# A minibinder against a DUF1398 domain-containing protein

The binder covers a surface formed by helices, loops and strands of a DUF1398 domain-containing protein from a Chitinophagaceae bacterium. Aromatic side chains lie here among polar and charged ones.

Target sequence: MQKLTSQQVREAEIRSSGQPFASYIKNLHQLGVDRYEVSLANGERKFTYSINQELVIPGNSTVRRHCSDVFELSAVAAAIARNKEGLTDYGKFLDEIAHAGVHTYTADVAGKQVIYNGKKVSEVYAEPIPSMDNE

Starting 64-residue binder: MPFPLTKVDREKMRKIADYGLDNGYSEELILKVLEVAMGGSIPESLIRAVYEEVREERRRRRRQ

Folding the sequences together gives this model.
């Protein structure tokens, strides 16, 4: 019986430091991760692996982020674009999408996409994970 | 990007670590300042990795 550990995730993060996001996704895939979800309010990360097993890693902050109940798809897309252009750091990026109504995002490791979720089931924005050839 | 160690994040953290080391701040204080400055959004393991990278670069500069 194999269990994913927080140390394995930390090692994958460190190996991916300074590399494209696709490198982190590849490292997680090699660990058997199917997807992970991030809560914008508190930074909690939930990794799903081996069908329905979960590893939960708490956020490392006492700061709580407010997530708007109004989902504005164009504002979400704009925040992602600004971050891709290097105009925002990760914390600012998260602030912007939370203000635009995102409550969680899911990195679909197998499907190579990121799904940004609002409060309601219908409030979804998905983007493919860029490859090195598309950068 | 849904990954917290982009070029922008790295440069901000490196500047903070350099400043703290220049002013004689302890490792513990510098790591705490980094956590706060990044809004608590970056995993501690990545924060420490960047700090150690800056420490090692400064050691190499002193030897050169």
């Amino acid at each position: 019986m194999q269990k994913l550990t927080s140390q394995q995730v930390r090692e994958a993060e460190i190996r991916s430091s300074g590399q494209p996001f696709a490198s982190y996704i590849k490292n997680l895939h090699q660990l058997g991760v199917d997807r992970y979800e991030v809560s914008l309010a508190n930074g909690e990360r939930k990794f799903t692996y081996s069908i329905n097993q979960e590893l939960v890693i708490p956020g490392n902050s006492t700061v709580r982020r407010h997530c708007s109940d109004v989902f504005e798809l164009s504002a979400v897309a704009a925040a992602i674009a600004r971050n891709k252009e290097g105009l925002t750091d990760y914390g600012k990026f998260l602030d912007e999408i939370a203000h635009a109504g995102v409550h969680t995002y899911t990195a679909d490791v197998a499907g190579k996409q990121v799904i940004y979720n609002g409060k309601k089931v219908s409030e979804v924005y998905a983007e493919p994970i860029p490859s090195m050839d598309n950068e | 990007m849904p990954f917290p160690l982009t070029k922008v994040d790295r440069e901000k953290m490196r500047k903070i670590a350099d400043y703290g080391l220049d002013n004689g701040y302890s490792e513990e204080l510098i790591l705490k300042v980094l956590e706060v400055a990044m809004g608590g959004s970056i995993p501690e393991s990545l924060i420490r990795a960047v700090y150690e990278e800056v420490r090692e670069e400064r050691r190499r500069r002193r030897r050169q």

All structures and changes in binding described here come from computation, not measurement. Each trial mutates the best design so far, called the parent, and is compared with it. Mutations always refer to binder residues.

## The N-terminal loop and the helices

Trial 1, p.Phe3Trp + p.Arg48Glu, is predicted to strengthen binding. The starting design has no reliable placement on the target, whereas this variant settles against it. Trp3, in the binder's N-terminal loop, lies against target Ser16, Pro20, Phe21 and Tyr24 and hydrogen-bonds to the backbone of target Gln19. An indole suits such a site, offering both a broad ring surface and an NH donor. Glu48, in helix 3, makes no persistent contact. This trial cannot divide the credit between the mutations, and both pass into the new parent.

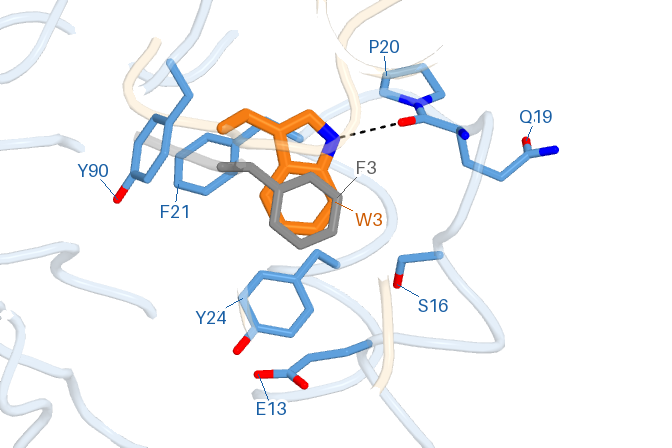
The p.Phe3Trp site, with the old side chain gray, the new one orange, and target residues, including Ser16, Gln19, Pro20, Phe21 and Tyr24, blue. Only one of the repeated predictions is pictured each time, with dashes for its possible hydrogen bonds; the text counts only contacts that most of the models share.

In trial 2, p.Glu35Asp, the modelled interface improves. Glu35, in helix 2, hydrogen-bonds to target Asn60. Aspartate keeps that bond and also touches and hydrogen-bonds to target Thr62, while the backbone of binder Ile42 gains a bond to Asn60. The shorter side chain may let this polar target loop sit more snugly. Asp35 is carried forward.

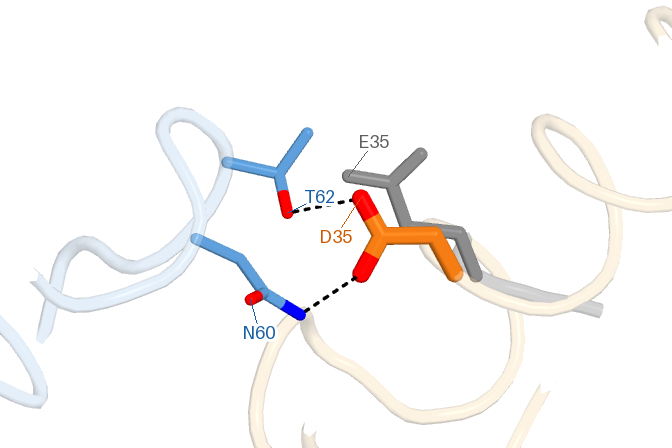
The p.Glu35Asp mutation beside target Asn60 and Thr62.

Trial 3 introduces p.Val8Tyr, which is expected to hurt considerably. Val8, in helix 1, rests on target Gly86 and Asp89, but tyrosine retains only Gly86, and binder Asp35 stops packing against target Thr62. A hydrogen bond from binder Ser41 to target Arg65 and a salt bridge from binder Glu48 to target Arg10 appear without compensating. The ring may be too bulky here and shift the binder. Val8 stays.

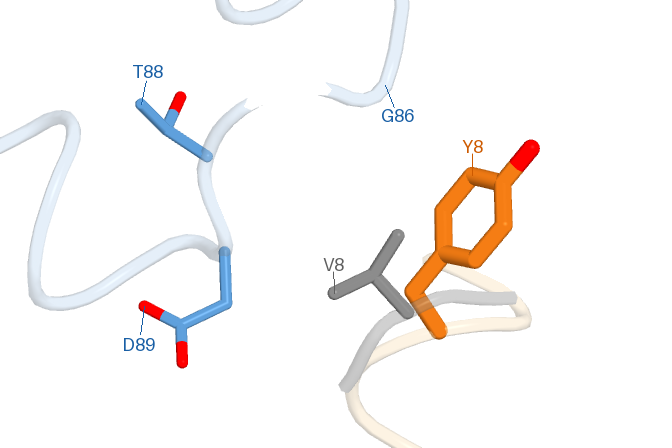
The p.Val8Tyr mutation with target Gly86, Thr88 and Asp89.

## The binder's loops and helix 3

With p.Trp3Phe + p.Gly40Thr in trial 4, the modelled interface deteriorates sharply. The binder no longer has a dependable pose. Phenylalanine lacks the NH with which Trp3 can bond to the target Gln19 backbone. Gly40, in the loop after helix 2, only grazes target Asn60, Thr62 and Val63, but a β-branched threonine could restrict that loop's conformation. Either mutation or both may be responsible, and neither is kept.

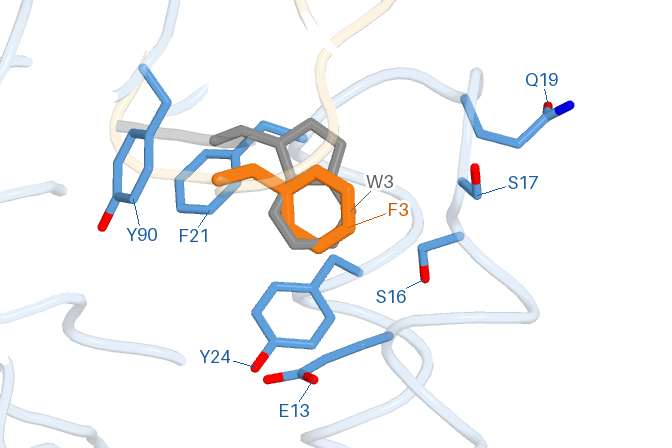
The p.Trp3Phe site among target Ser16, Gln19, Phe21 and Tyr24.

Trial 5, p.Ser41Asp, is expected to help. Ser41, in the same binder loop, lies against target Tyr90. Aspartate preserves this contact, extends to target Leu94 and forms a salt bridge with target Arg65; binder Glu48 also pairs with target Arg10. Binder Asp35 loses its hold on target Thr62, and the bond from binder Ile42 to target Asn60 disappears. Charge complementarity with Arg65 plausibly outweighs these losses, and the variant becomes the parent.

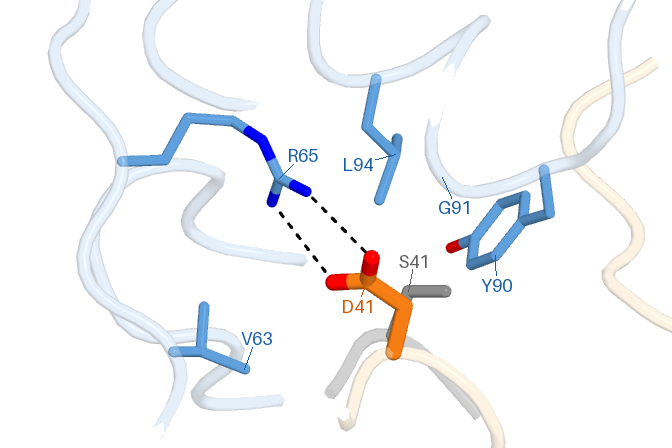
The p.Ser41Asp mutation with target Arg65, Tyr90 and Leu94.

For trial 6, p.Ala49Met, binding is predicted to weaken greatly. Ala49, in helix 3, only brushes target Ser17, whereas methionine packs against both Ile14 and Ser17 of the target. However, binder Pro43 loses contact with target Arg45, and binder Glu53 loses its hydrogen bond to Ser17. The longer side chain may wedge the helix out of position, so that extra local packing costs fit elsewhere. Alanine is retained.

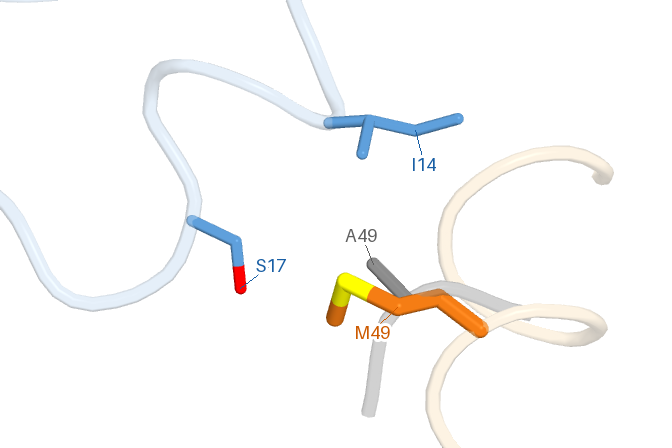
The p.Ala49Met mutation facing target Ile14 and Ser17.

The mutation in trial 7, p.Pro4Val, is expected to hurt badly. In the parent, binder Pro4 packs against target Tyr90; with valine, the binder cannot be placed with confidence. Proline stacks well on aromatic rings and restrains the backbone, so it may also hold the neighbouring Trp3 in position. The parent is unchanged.

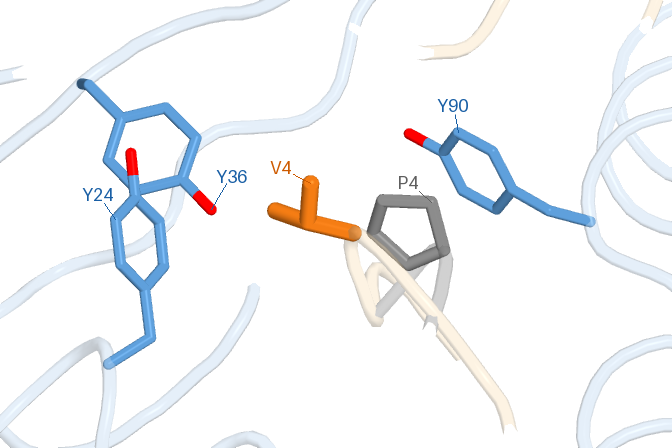
The p.Pro4Val mutation with target Tyr24, Tyr36 and Tyr90.

Trial 8, p.Glu53Asp, leaves predicted binding about the same. Glu53, in helix 3, hydrogen-bonds to target Ser17, which the shorter aspartate scarcely reaches. That bond therefore seems to contribute little, and its loss is unlikely by itself to explain the methionine result in trial 6. The parent keeps Glu53.

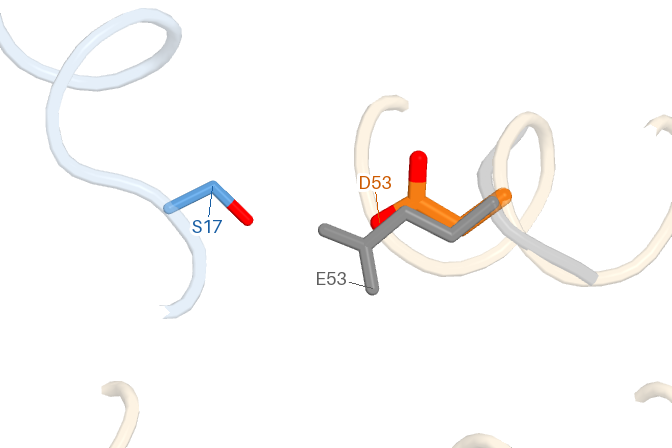
The p.Glu53Asp mutation next to target Ser17.

In trial 9, p.Pro4Leu is predicted to weaken binding. Leucine still lies against target Tyr90, but binder Asp41 loses target Leu94 and binder Pro43 loses target Arg45. Together with the valine result, this suggests that hydrophobicity is not enough at position 4, and that proline's shape or backbone restraint matters. Pro4 remains.

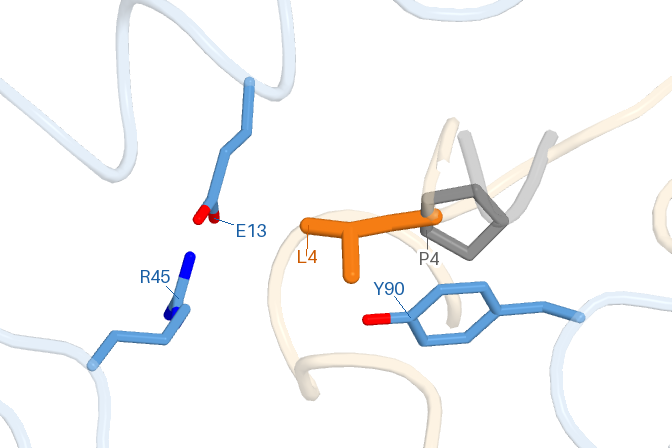
The p.Pro4Leu mutation with target Glu13, Arg45 and Tyr90.

The modelled interface deteriorates markedly in trial 10, p.Leu46Glu. Leu46, in helix 3, packs against target Glu13, while glutamate makes only glancing contact with target Glu13 and Ser17. Farther away, binder Met1 loses target Ile129 and Pro130, and binder Trp3 loses target Ser16. Replacing a nonpolar surface with a carboxylate near another carboxylate probably combines poorer packing with repulsion. The mutation is discarded.

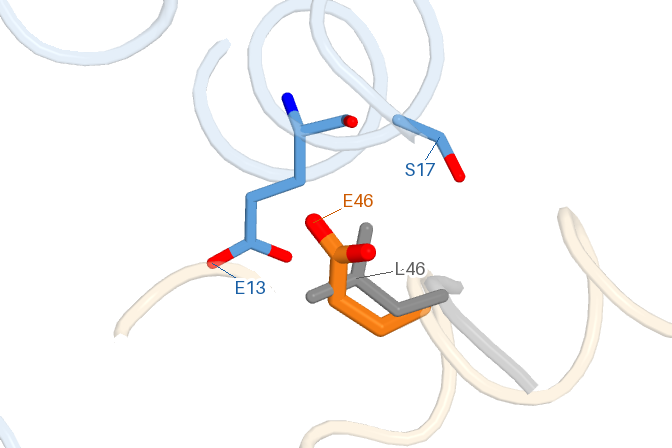
The p.Leu46Glu mutation opposite target Glu13 and Ser17.

Trial 11 tests p.Gly40Lys, and it is expected to hurt. Glycine's faint contacts with target Asn60, Thr62 and Val63 give way to equally faint ones with target Asn60 and Ser61. These contacts do not explain the result. The binder loop may need glycine's backbone freedom, which would also be consistent with the threonine-containing variant of trial 4. Gly40 stays.

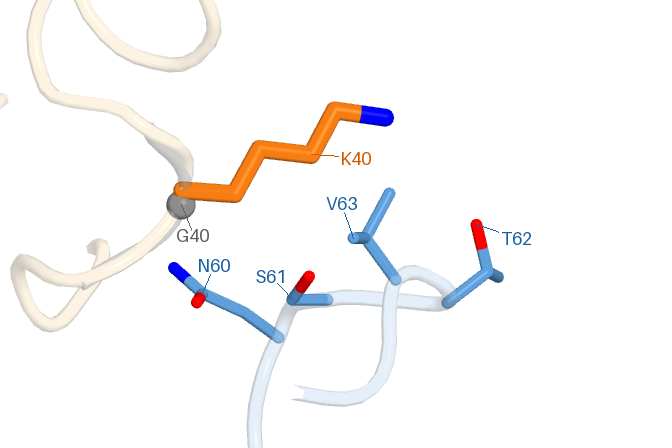
The p.Gly40Lys mutation beside the target loop of Asn60, Ser61, Thr62 and Val63.

## The approach to helix 1 and the contacts around target Tyr90 and Glu13

Trial 12, p.Leu5Asp, is predicted to strengthen binding substantially. Leu5, in the N-terminal loop, rests on target Ser17; aspartate instead hydrogen-bonds to the backbone of target Gly18. New packing appears between binder Met1 and target Glu127, binder Trp3 and target Pro20, and binder Leu46 and target Ser17. The contacts of binder Pro43 with target Arg45 and binder Glu53 with target Ser17 are lost. A short hydrogen-bond acceptor seems to suit the exposed backbone of this target loop and may seat the whole N-terminus better. Asp5 joins the parent.

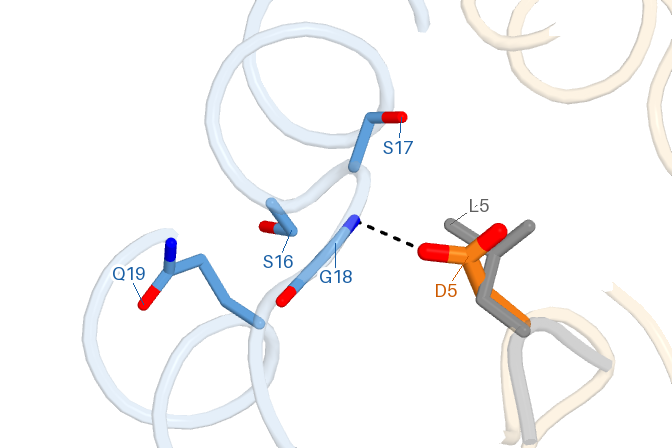
The p.Leu5Asp mutation with target Ser16, Ser17, Gly18 and Gln19.

In trial 13, p.Asp9Leu is expected to hurt a great deal. Asp9, in helix 1, sits near the like charge of target Asp89, yet packs against Asp89 and Tyr90 and hydrogen-bonds to the Tyr90 backbone. Leucine removes the charge conflict but keeps only the Asp89 contact. Binder Val8 loses target Gly86 and Asp89, and binder Met1 loses target Glu127. New contacts from the Met1 backbone to target Asn83 and from binder Asp5 to target Ser17 do not make up for this. The backbone bond may be worth more than the repulsion costs, and Asp9 is kept.

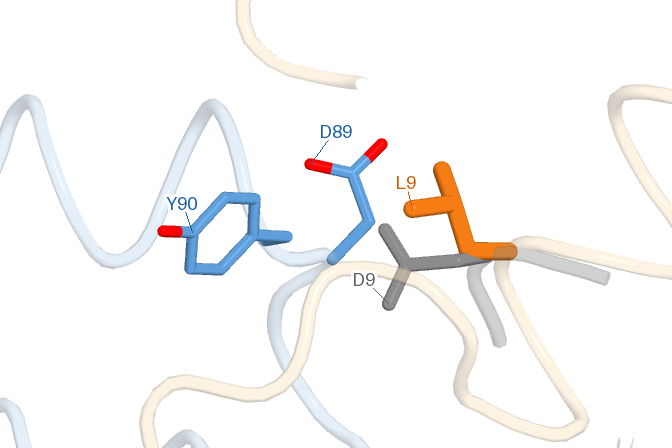
The p.Asp9Leu mutation against target Asp89 and Tyr90.

Trial 14 makes p.Asp9Tyr, and the modelled interface deteriorates severely. Tyrosine preserves packing on target Asp89 and Tyr90, but its hydrogen bond goes to the backbone of target Gly91 instead of Tyr90. As with leucine, binder Val8 loses its contacts and binder Met1 leaves target Glu127. Both results suggest that a short side chain bonded to the Tyr90 backbone sets the position of helix 1, and that a nearby bond is no substitute. The parent stands.

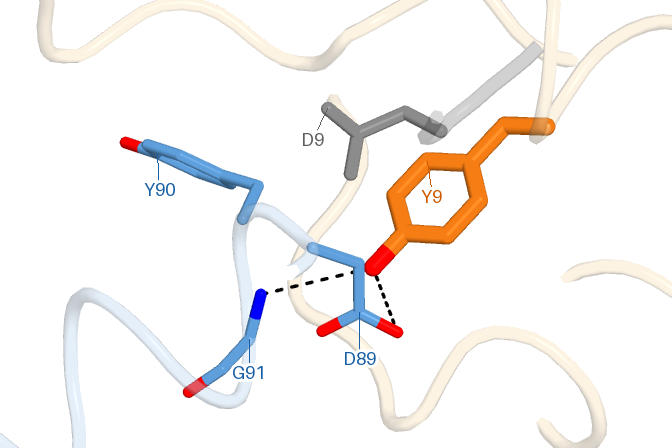
The p.Asp9Tyr mutation with target Asp89, Tyr90 and Gly91.

Binding is predicted to weaken strongly with p.Pro43Val in trial 15. Both proline and valine, in the loop before helix 3, pack against target Glu13, so the contacts offer no explanation. Proline may fix the backbone as it enters the helix. Pro43 is retained.

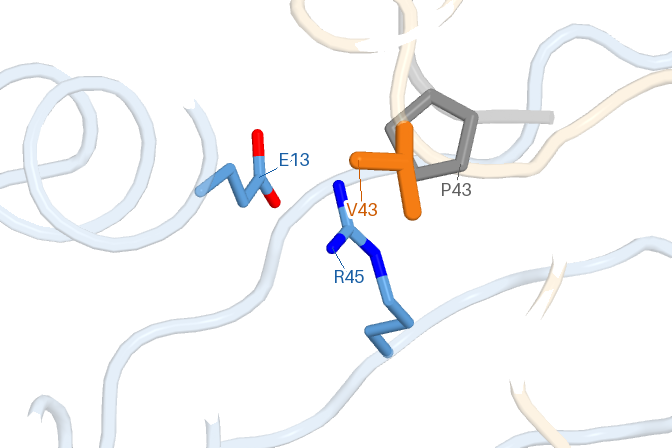
The p.Pro43Val mutation near target Glu13 and Arg45.

Trial 16, p.Trp3Phe, is expected to hurt. Phenylalanine still packs against target Phe21 and Tyr24 but gives up target Ser16 and Pro20 and the hydrogen bond to the Gln19 backbone. Binder Met1 trades its contact with target Glu127 for a backbone bond to target Asn83, and binder Asp5 gains contact with target Ser17. Made alone, this mutation shows that tryptophan itself contributes in this parent, probably through its larger ring and its NH. Trp3 stays.

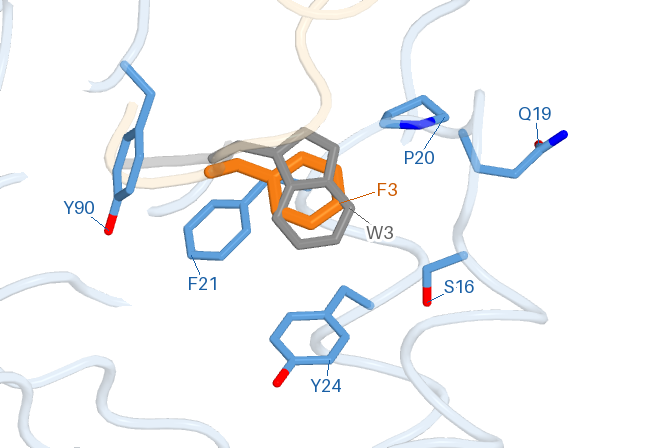
The p.Trp3Phe mutation with target Ser16, Gln19, Pro20, Phe21 and Tyr24.

## The complex and the target's preferences

The best design is that of trial 12, carrying p.Phe3Trp + p.Leu5Asp + p.Glu35Asp + p.Ser41Asp + p.Arg48Glu. Its interface is modelled with confidence, and it is predicted to bind far more strongly than the starting design.

Final sequence: MPWPDTKVDREKMRKIADYGLDNGYSEELILKVLDVAMGGDIPESLIEAVYEEVREERRRRRRQ

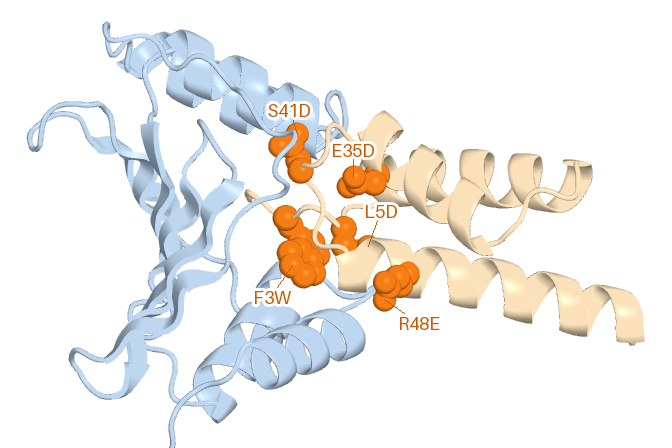
The whole final complex, with the target pale blue, the binder pale orange and the side chains that differ from the start as orange spheres.

The predictions favor a binder whose N-terminal loop lies across the aromatic patch at target Phe21 and Tyr24. Position 3 calls for tryptophan, which covers the patch and bonds to the target backbone, and position 4 for proline against target Tyr90. Binder Met1 and Pro2 extend the packing to target Phe21 and Val114, although neither is varied here.

Around this patch, the models favor short acidic side chains with defined partners: binder Asp5 for the target Gly18 backbone, Asp9 for the Tyr90 backbone, Asp35 for Asn60 and Asp41 for Arg65. Binder Glu48 pairs with target Arg10, but its own contribution is never isolated. Nonpolar leucine is preferred at binder position 46, while position 53 accepts either acidic residue.

The predictions argue against added bulk at binder positions 8, 9 and 49, a negative charge at position 46 beside target Glu13, and replacement of the binder's loop residues Pro4, Gly40 and Pro43. They also discourage removing Asp9 merely because of the like charge nearby, or accepting extra local packing that displaces the rest of the interface.